Researcher: The target is a BLUF domain-containing protein from Leeuwenhoekiella: MMYSICYVSDELKELKKEDLILLYEQTVQNNNKEQITGVLIHKDGSFFQVLEGDKNVITTLFKKIKKDRRHKNVITLFTRESIRVFENYQTGFSIVHDYNGLESLRVFLADNRAISTTSACVESIIKTFLKA

The starting design is an 80-residue minibinder: LEGMPEEIRELIEEYFRVFGGFAFPLNKETVNAVAKLAEAYFLIRKFEKDPSKSYYYEYAEKFLREVEDKLAVYEKLQSQ

Where do they meet?

Modeller: The site spans target strands carrying V8, D10 and I75 to R80, and a helical stretch from T117 to F129. The binder's second helix lays V31, V34, A38, Y41 and F42 across it, while binder R9 and R45 form salt bridges with target D10. All structures and outcomes here are computed, not measured.

Researcher: Does L26Y+R45M+Y56W make this a better predicted binder?

Modeller: No, a far worse one, with no reliable pose. Binder L26 originally rests against target F78, R80 and C121, while Y56 only grazes the target. Methionine cannot keep R45's salt bridge, which may contribute.

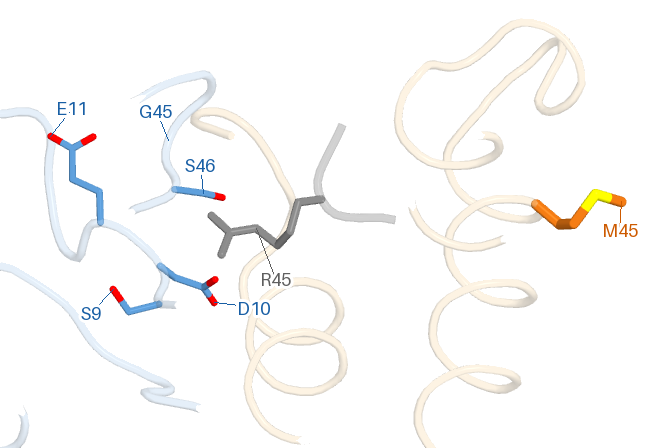
R45M is overlaid on the earlier pose near target D10, G45 and S46, with the old side chain gray, the new one orange and target residues blue. Each close-up shows one of several predicted models, with close polar atoms joined by dashes; the text follows the consensus of the predictions, so the two can differ.

Researcher: Does G20Q+F42Q+V73F lose or gain predicted affinity against the incumbent, our best design so far?

Modeller: It loses heavily, and its placement is uncertain. Binder F42 nestles among target V8, S46, I125 and F129, a mostly hydrophobic patch that polar glutamine probably suits poorly, though the other mutations could matter.

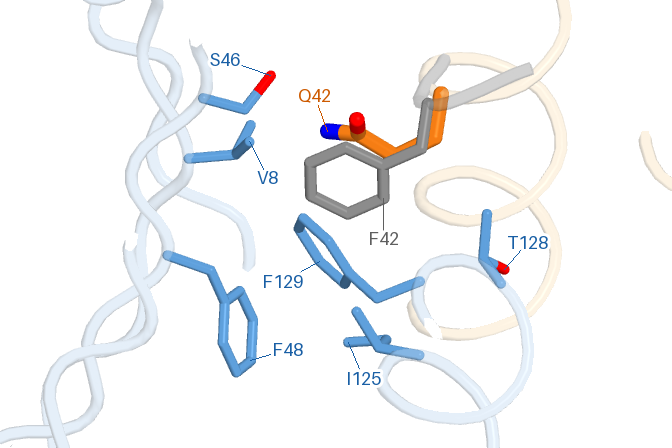
F42Q is shown with target V8, S46, I125 and F129.

Researcher: Is A38E+R45N neutral for modelled binding?

Modeller: No, it's very detrimental, leaving no dependable pose. It puts a charge where binder A38 meets target I125 and removes a salt bridge to target D10. Either could be costly.

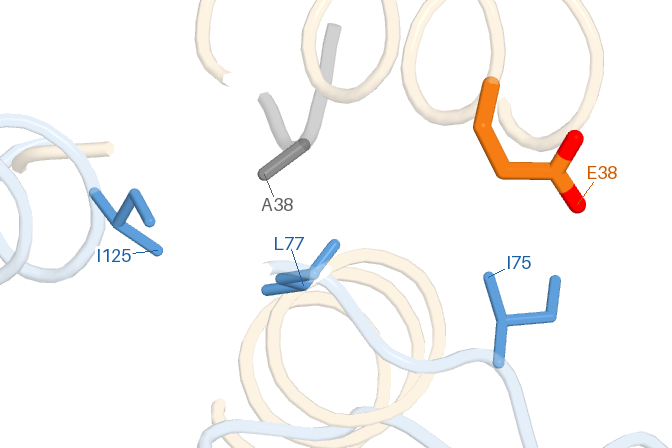
A38E is overlaid on the earlier pose beside target I75, L77 and I125.

Researcher: Is R9G+E39D+F42Y expected to bind better?

Modeller: No, far worse, with no trustworthy pose. Glycine cannot pair with target D10, aspartate may fall short of binder E39's hydrogen bond to target S124, and tyrosine brings a hydroxyl into the hydrophobic patch. Their effects can't be separated.

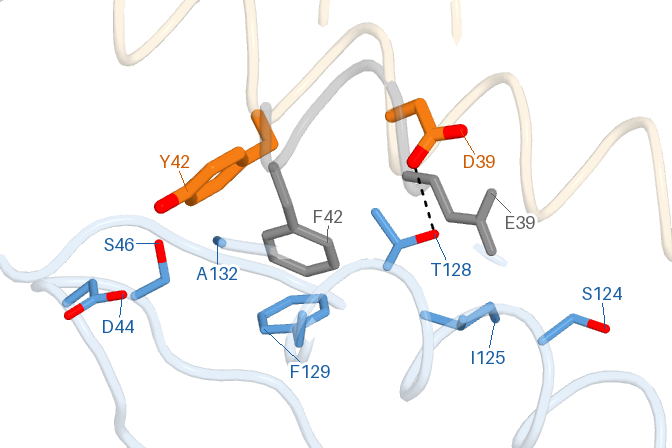
F42Y and E39D appear with target S46, S124, T128 and F129.

Researcher: Does E10K+E58K lose or gain computed affinity?

Modeller: Neither. These binder positions have no lasting target contact before or after, which may explain why both charge reversals are tolerated.

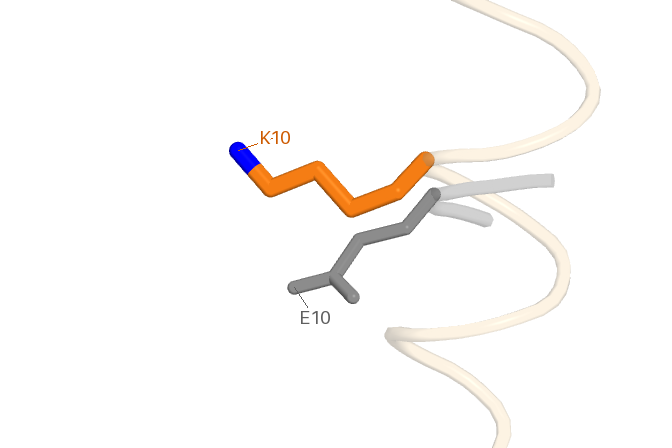
E10K is shown with no target residue close enough to draw.

Researcher: Is F16Y+K46E predicted to be neutral?

Modeller: No, it's detrimental. In the incumbent, F16 lies against target I75 and L77, and K46 brushes target D44. Glutamate might repel that aspartate, but without a reliable pose the cause stays open.

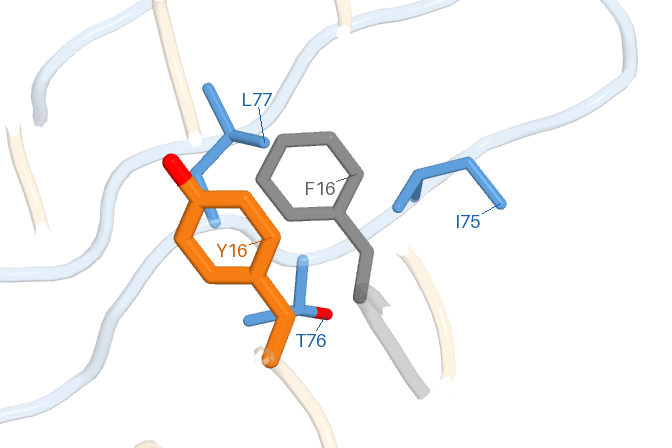
F16Y appears beside target I75, T76 and L77.

Researcher: Does F42M+L64I improve predicted binding?

Modeller: No, it's about the same. Binder M42, still hydrophobic, meets target I125, T128 and F129, while position 64 stays off the interface. Binder R45 and K49 gain hydrogen bonds to target S9's backbone and S46 respectively, perhaps offsetting lost packing against target C121.

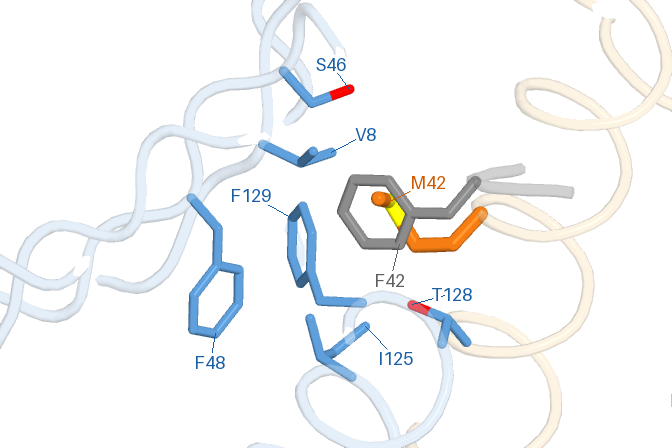
F42M is shown among target V8, I125, T128 and F129.

Researcher: Which way does R17K+G20Q move modelled affinity?

Modeller: Neither way. Binder Q20 reaches target T76, which glycine only grazes, without evident benefit, and position 17 stays out of contact. The starting design remains the incumbent.

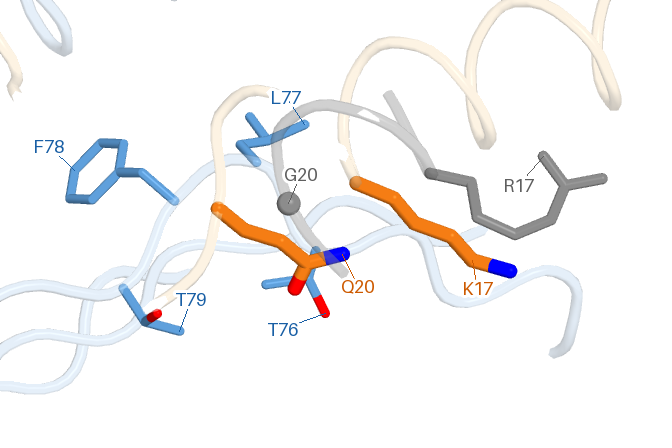
G20Q and R17K appear with target T76 to T79.

Researcher: Is F16Y+G20Q neutral in the predictions?

Modeller: No, it's beneficial, and becomes the incumbent. Binder Y16 trades packing against target I75 and L77 for N73, and hydrogen-bonds to target D10, plausibly through its new hydroxyl. Binder L37 now covers target L77, and binder Y41 bonds to D10's backbone. Q20 makes no steady contact, yet F16Y fares worse alongside K46E, so the credit belongs to the pair.

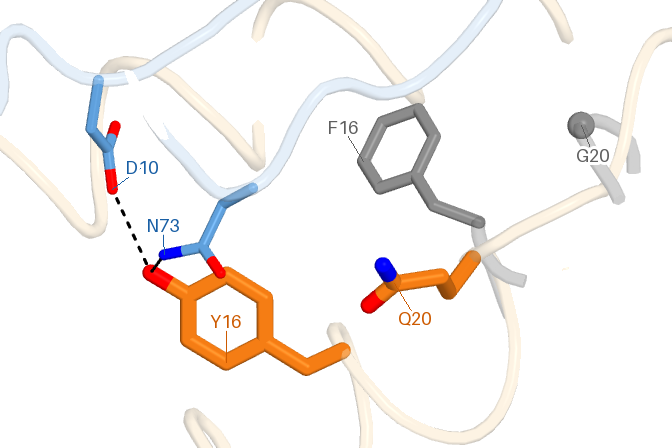
F16Y and G20Q appear near target D10 and N73, with the old binder overlaid on the new pose.

Researcher: Does V31I+A35L+Y57P make a better predicted binder?

Modeller: No, a far worse one, lacking a clear pose. Binder V31 sits against target C121, and A35 skims the same target helix, so larger side chains might crowd it. Proline could also disrupt the binder's fourth helix.

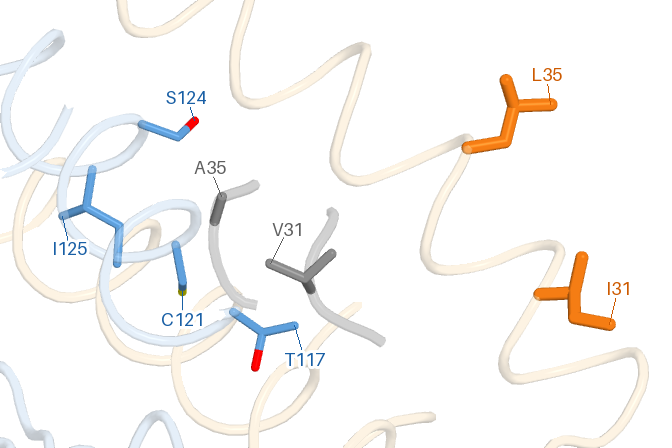
V31I and A35L are overlaid on the earlier pose beside target C121, S124 and I125.

Researcher: Does A35L+F42M lose or gain expected affinity?

Modeller: It loses a great deal, and no convincing pose emerges. The incumbent's F42 ring contacts target V8, S46, F48, T128 and F129. Methionine is tolerated in the earlier design, so its partner mutation or the changed background may matter.

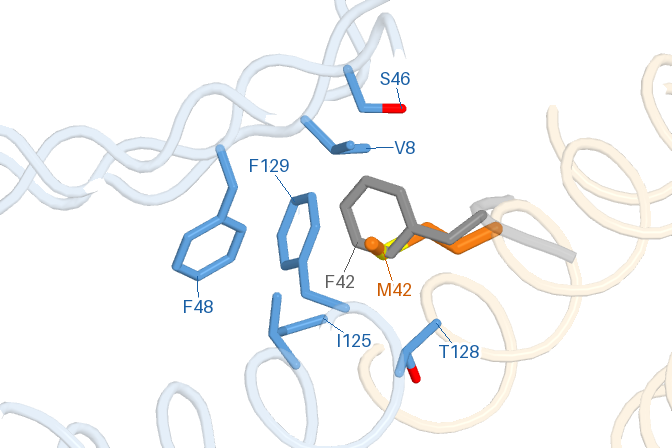
F42M appears with target V8, F48 and F129.

Researcher: Is F42M+Y57P neutral for computed binding?

Modeller: No, it's strongly detrimental, again with uncertain placement. Binder Y57 has no steady target contact, but proline may distort its helix, compounding any cost of losing F42's ring.

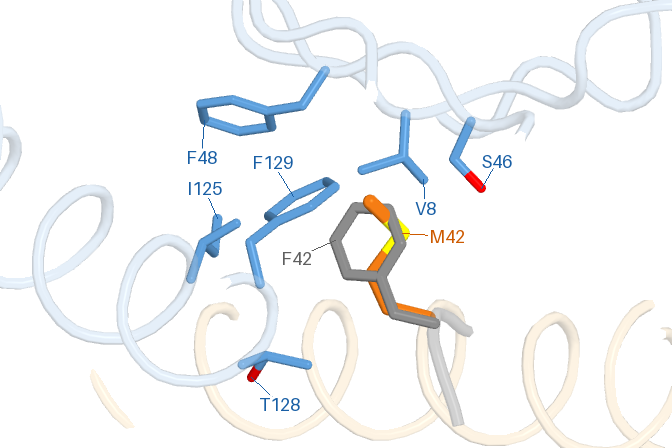
F42M is drawn beside target S46, T128 and F129.

Researcher: Does V31I+A35L alone improve modelled binding?

Modeller: No, it's far worse, with no settled pose, so this pair fails even without the proline. Enlarging both residues near target C121 may overfill the space between the helices.

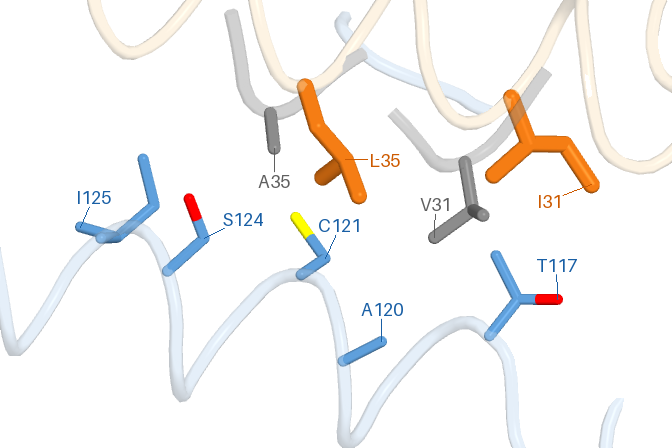
V31I and A35L appear with target A120, C121 and S124.

Researcher: Does L26I+V34Y raise or lower predicted affinity?

Modeller: It lowers it sharply, leaving the pose unresolved. Binder L26 fits among target F78, R80, T117, T118 and C121, and binder V34 meets target L77 and C121. Different branching or a bulky ring could spoil that fit.

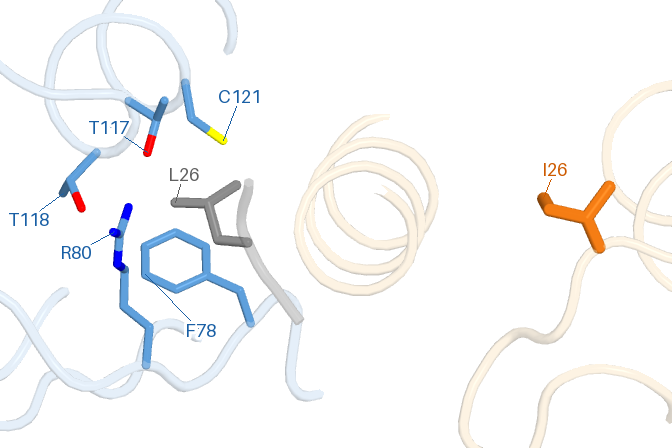
L26I is overlaid on the earlier pose among target F78, R80 and C121.

Researcher: Is Y16W+A38R expected to be neutral?

Modeller: No, it's highly detrimental, with no credible pose. Tryptophan lacks tyrosine's hydroxyl for bonding to target D10, and arginine brings bulk and charge where alanine meets target L77 and I125. Both are plausible causes.

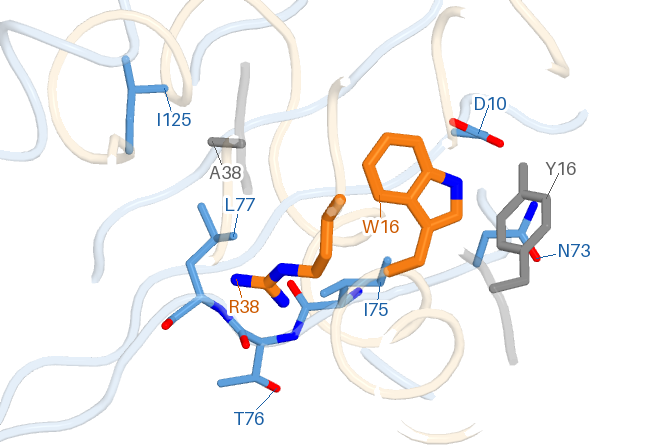
A38R and Y16W are overlaid on the earlier pose near target D10, N73, L77 and I125.

Researcher: Does E75R+Q78M give better computed binding?

Modeller: No, it's essentially unchanged. Both positions lie in the binder's fourth helix, and neither old nor new residues engage the target.

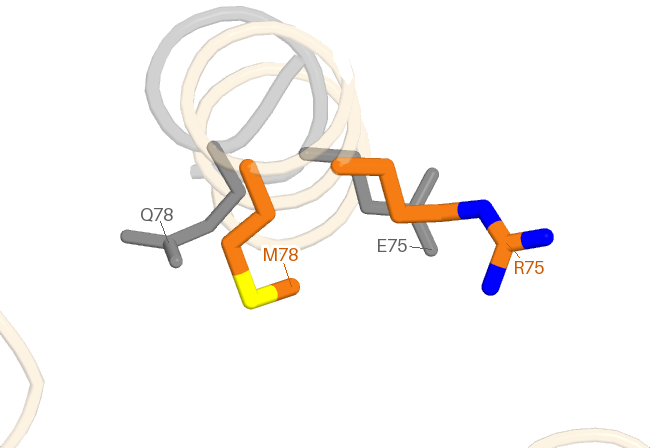
E75R and Q78M are shown with no target residue in drawing range.

Researcher: Does Y56E+E68R+K70L lose or gain predicted affinity?

Modeller: It gains greatly and becomes the incumbent. None of these positions, in a loop and the fourth helix, steadily touches the target before or after. Elsewhere, binder F24 and L26 gain backbone-to-backbone hydrogen bonds with target T79, and binder V34 reaches target F78, while binder E39 and Y41 shed some contacts. The effect looks indirect, and the contacts don't reveal which mutation causes it.

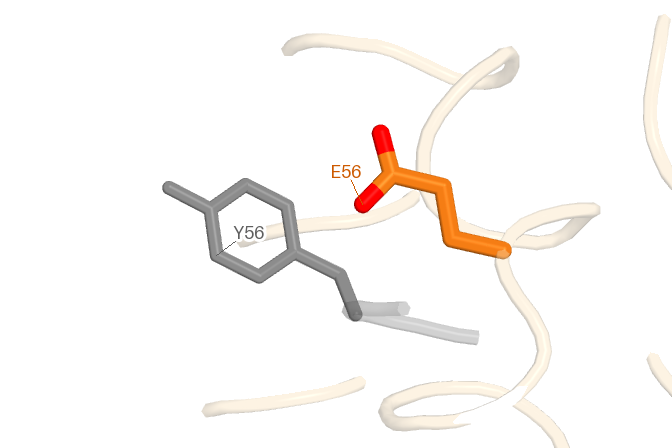
Y56E is shown with the old binder overlaid on the new pose and no target residue near enough to draw.

Researcher: Is L1M+A35L neutral for modelled binding?

Modeller: No, it's beneficial, and both mutations are kept. Binder L35 rests against target S124, which alanine only brushes, while position 1 stays out of contact. Given the earlier losses involving A35L, leucine's fit seems to depend on the background or on keeping V31 and F42. Its effect isn't isolated from L1M.

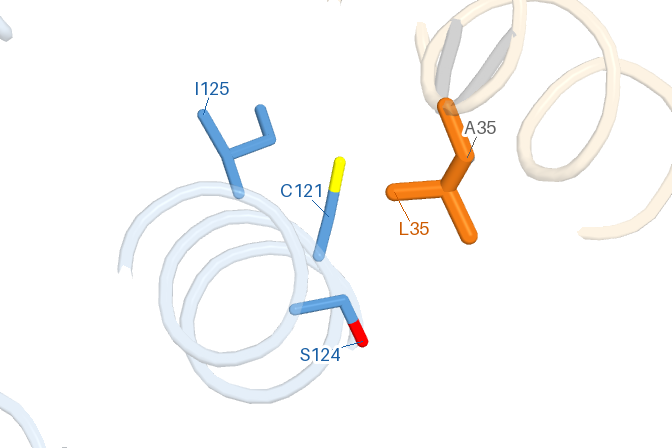
A35L appears beside target C121, S124 and I125.

Researcher: Which design is best overall?

Modeller: The one carrying L1M+F16Y+G20Q+A35L+Y56E+E68R+K70L, which has a confidently modelled interface and is predicted to bind far better than the start: MEGMPEEIRELIEEYYRVFQGFAFPLNKETVNAVLKLAEAYFLIRKFEKDPSKSYEYEYAEKFLREVRDLLAVYEKLQSQ

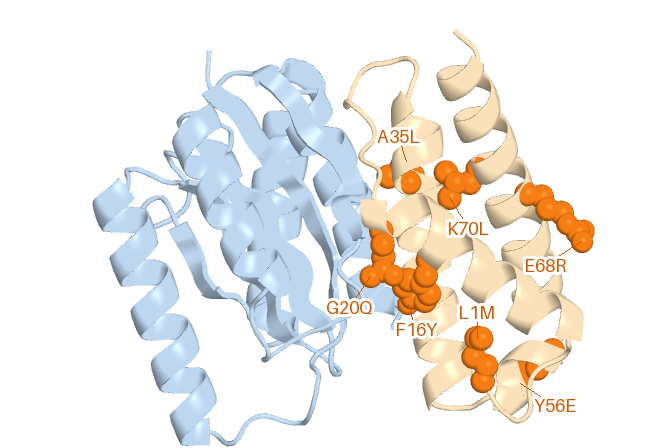
The final complex shows the target pale blue, the binder pale orange and side chains that differ from the start as orange spheres.

Researcher: What does this target want from a binder?

Modeller: The predictions favor a hydrophobic face with polar edges. Binder L26, V31, V34, L37 and a small A38 cover target I75, L77, F78, C121 and I125, with binder L35 against target S124. Position 42 favors phenylalanine beside target T128 and F129, with methionine tolerated in only one setting.

At the edges, they favor binder Y41 and R45 bonding to target D10 and S46, tyrosine at 16 against target N73 and I75, and a loop whose backbone at 24 and 26 pairs with target T79. Residues away from the interface may support this arrangement.

The evidence comes from combined mutations, but it argues against charge or bulk at 38, polar groups at 42, replacing L26 or R45, a large ring at 34, enlarging 31 and 35 together, and proline at 57.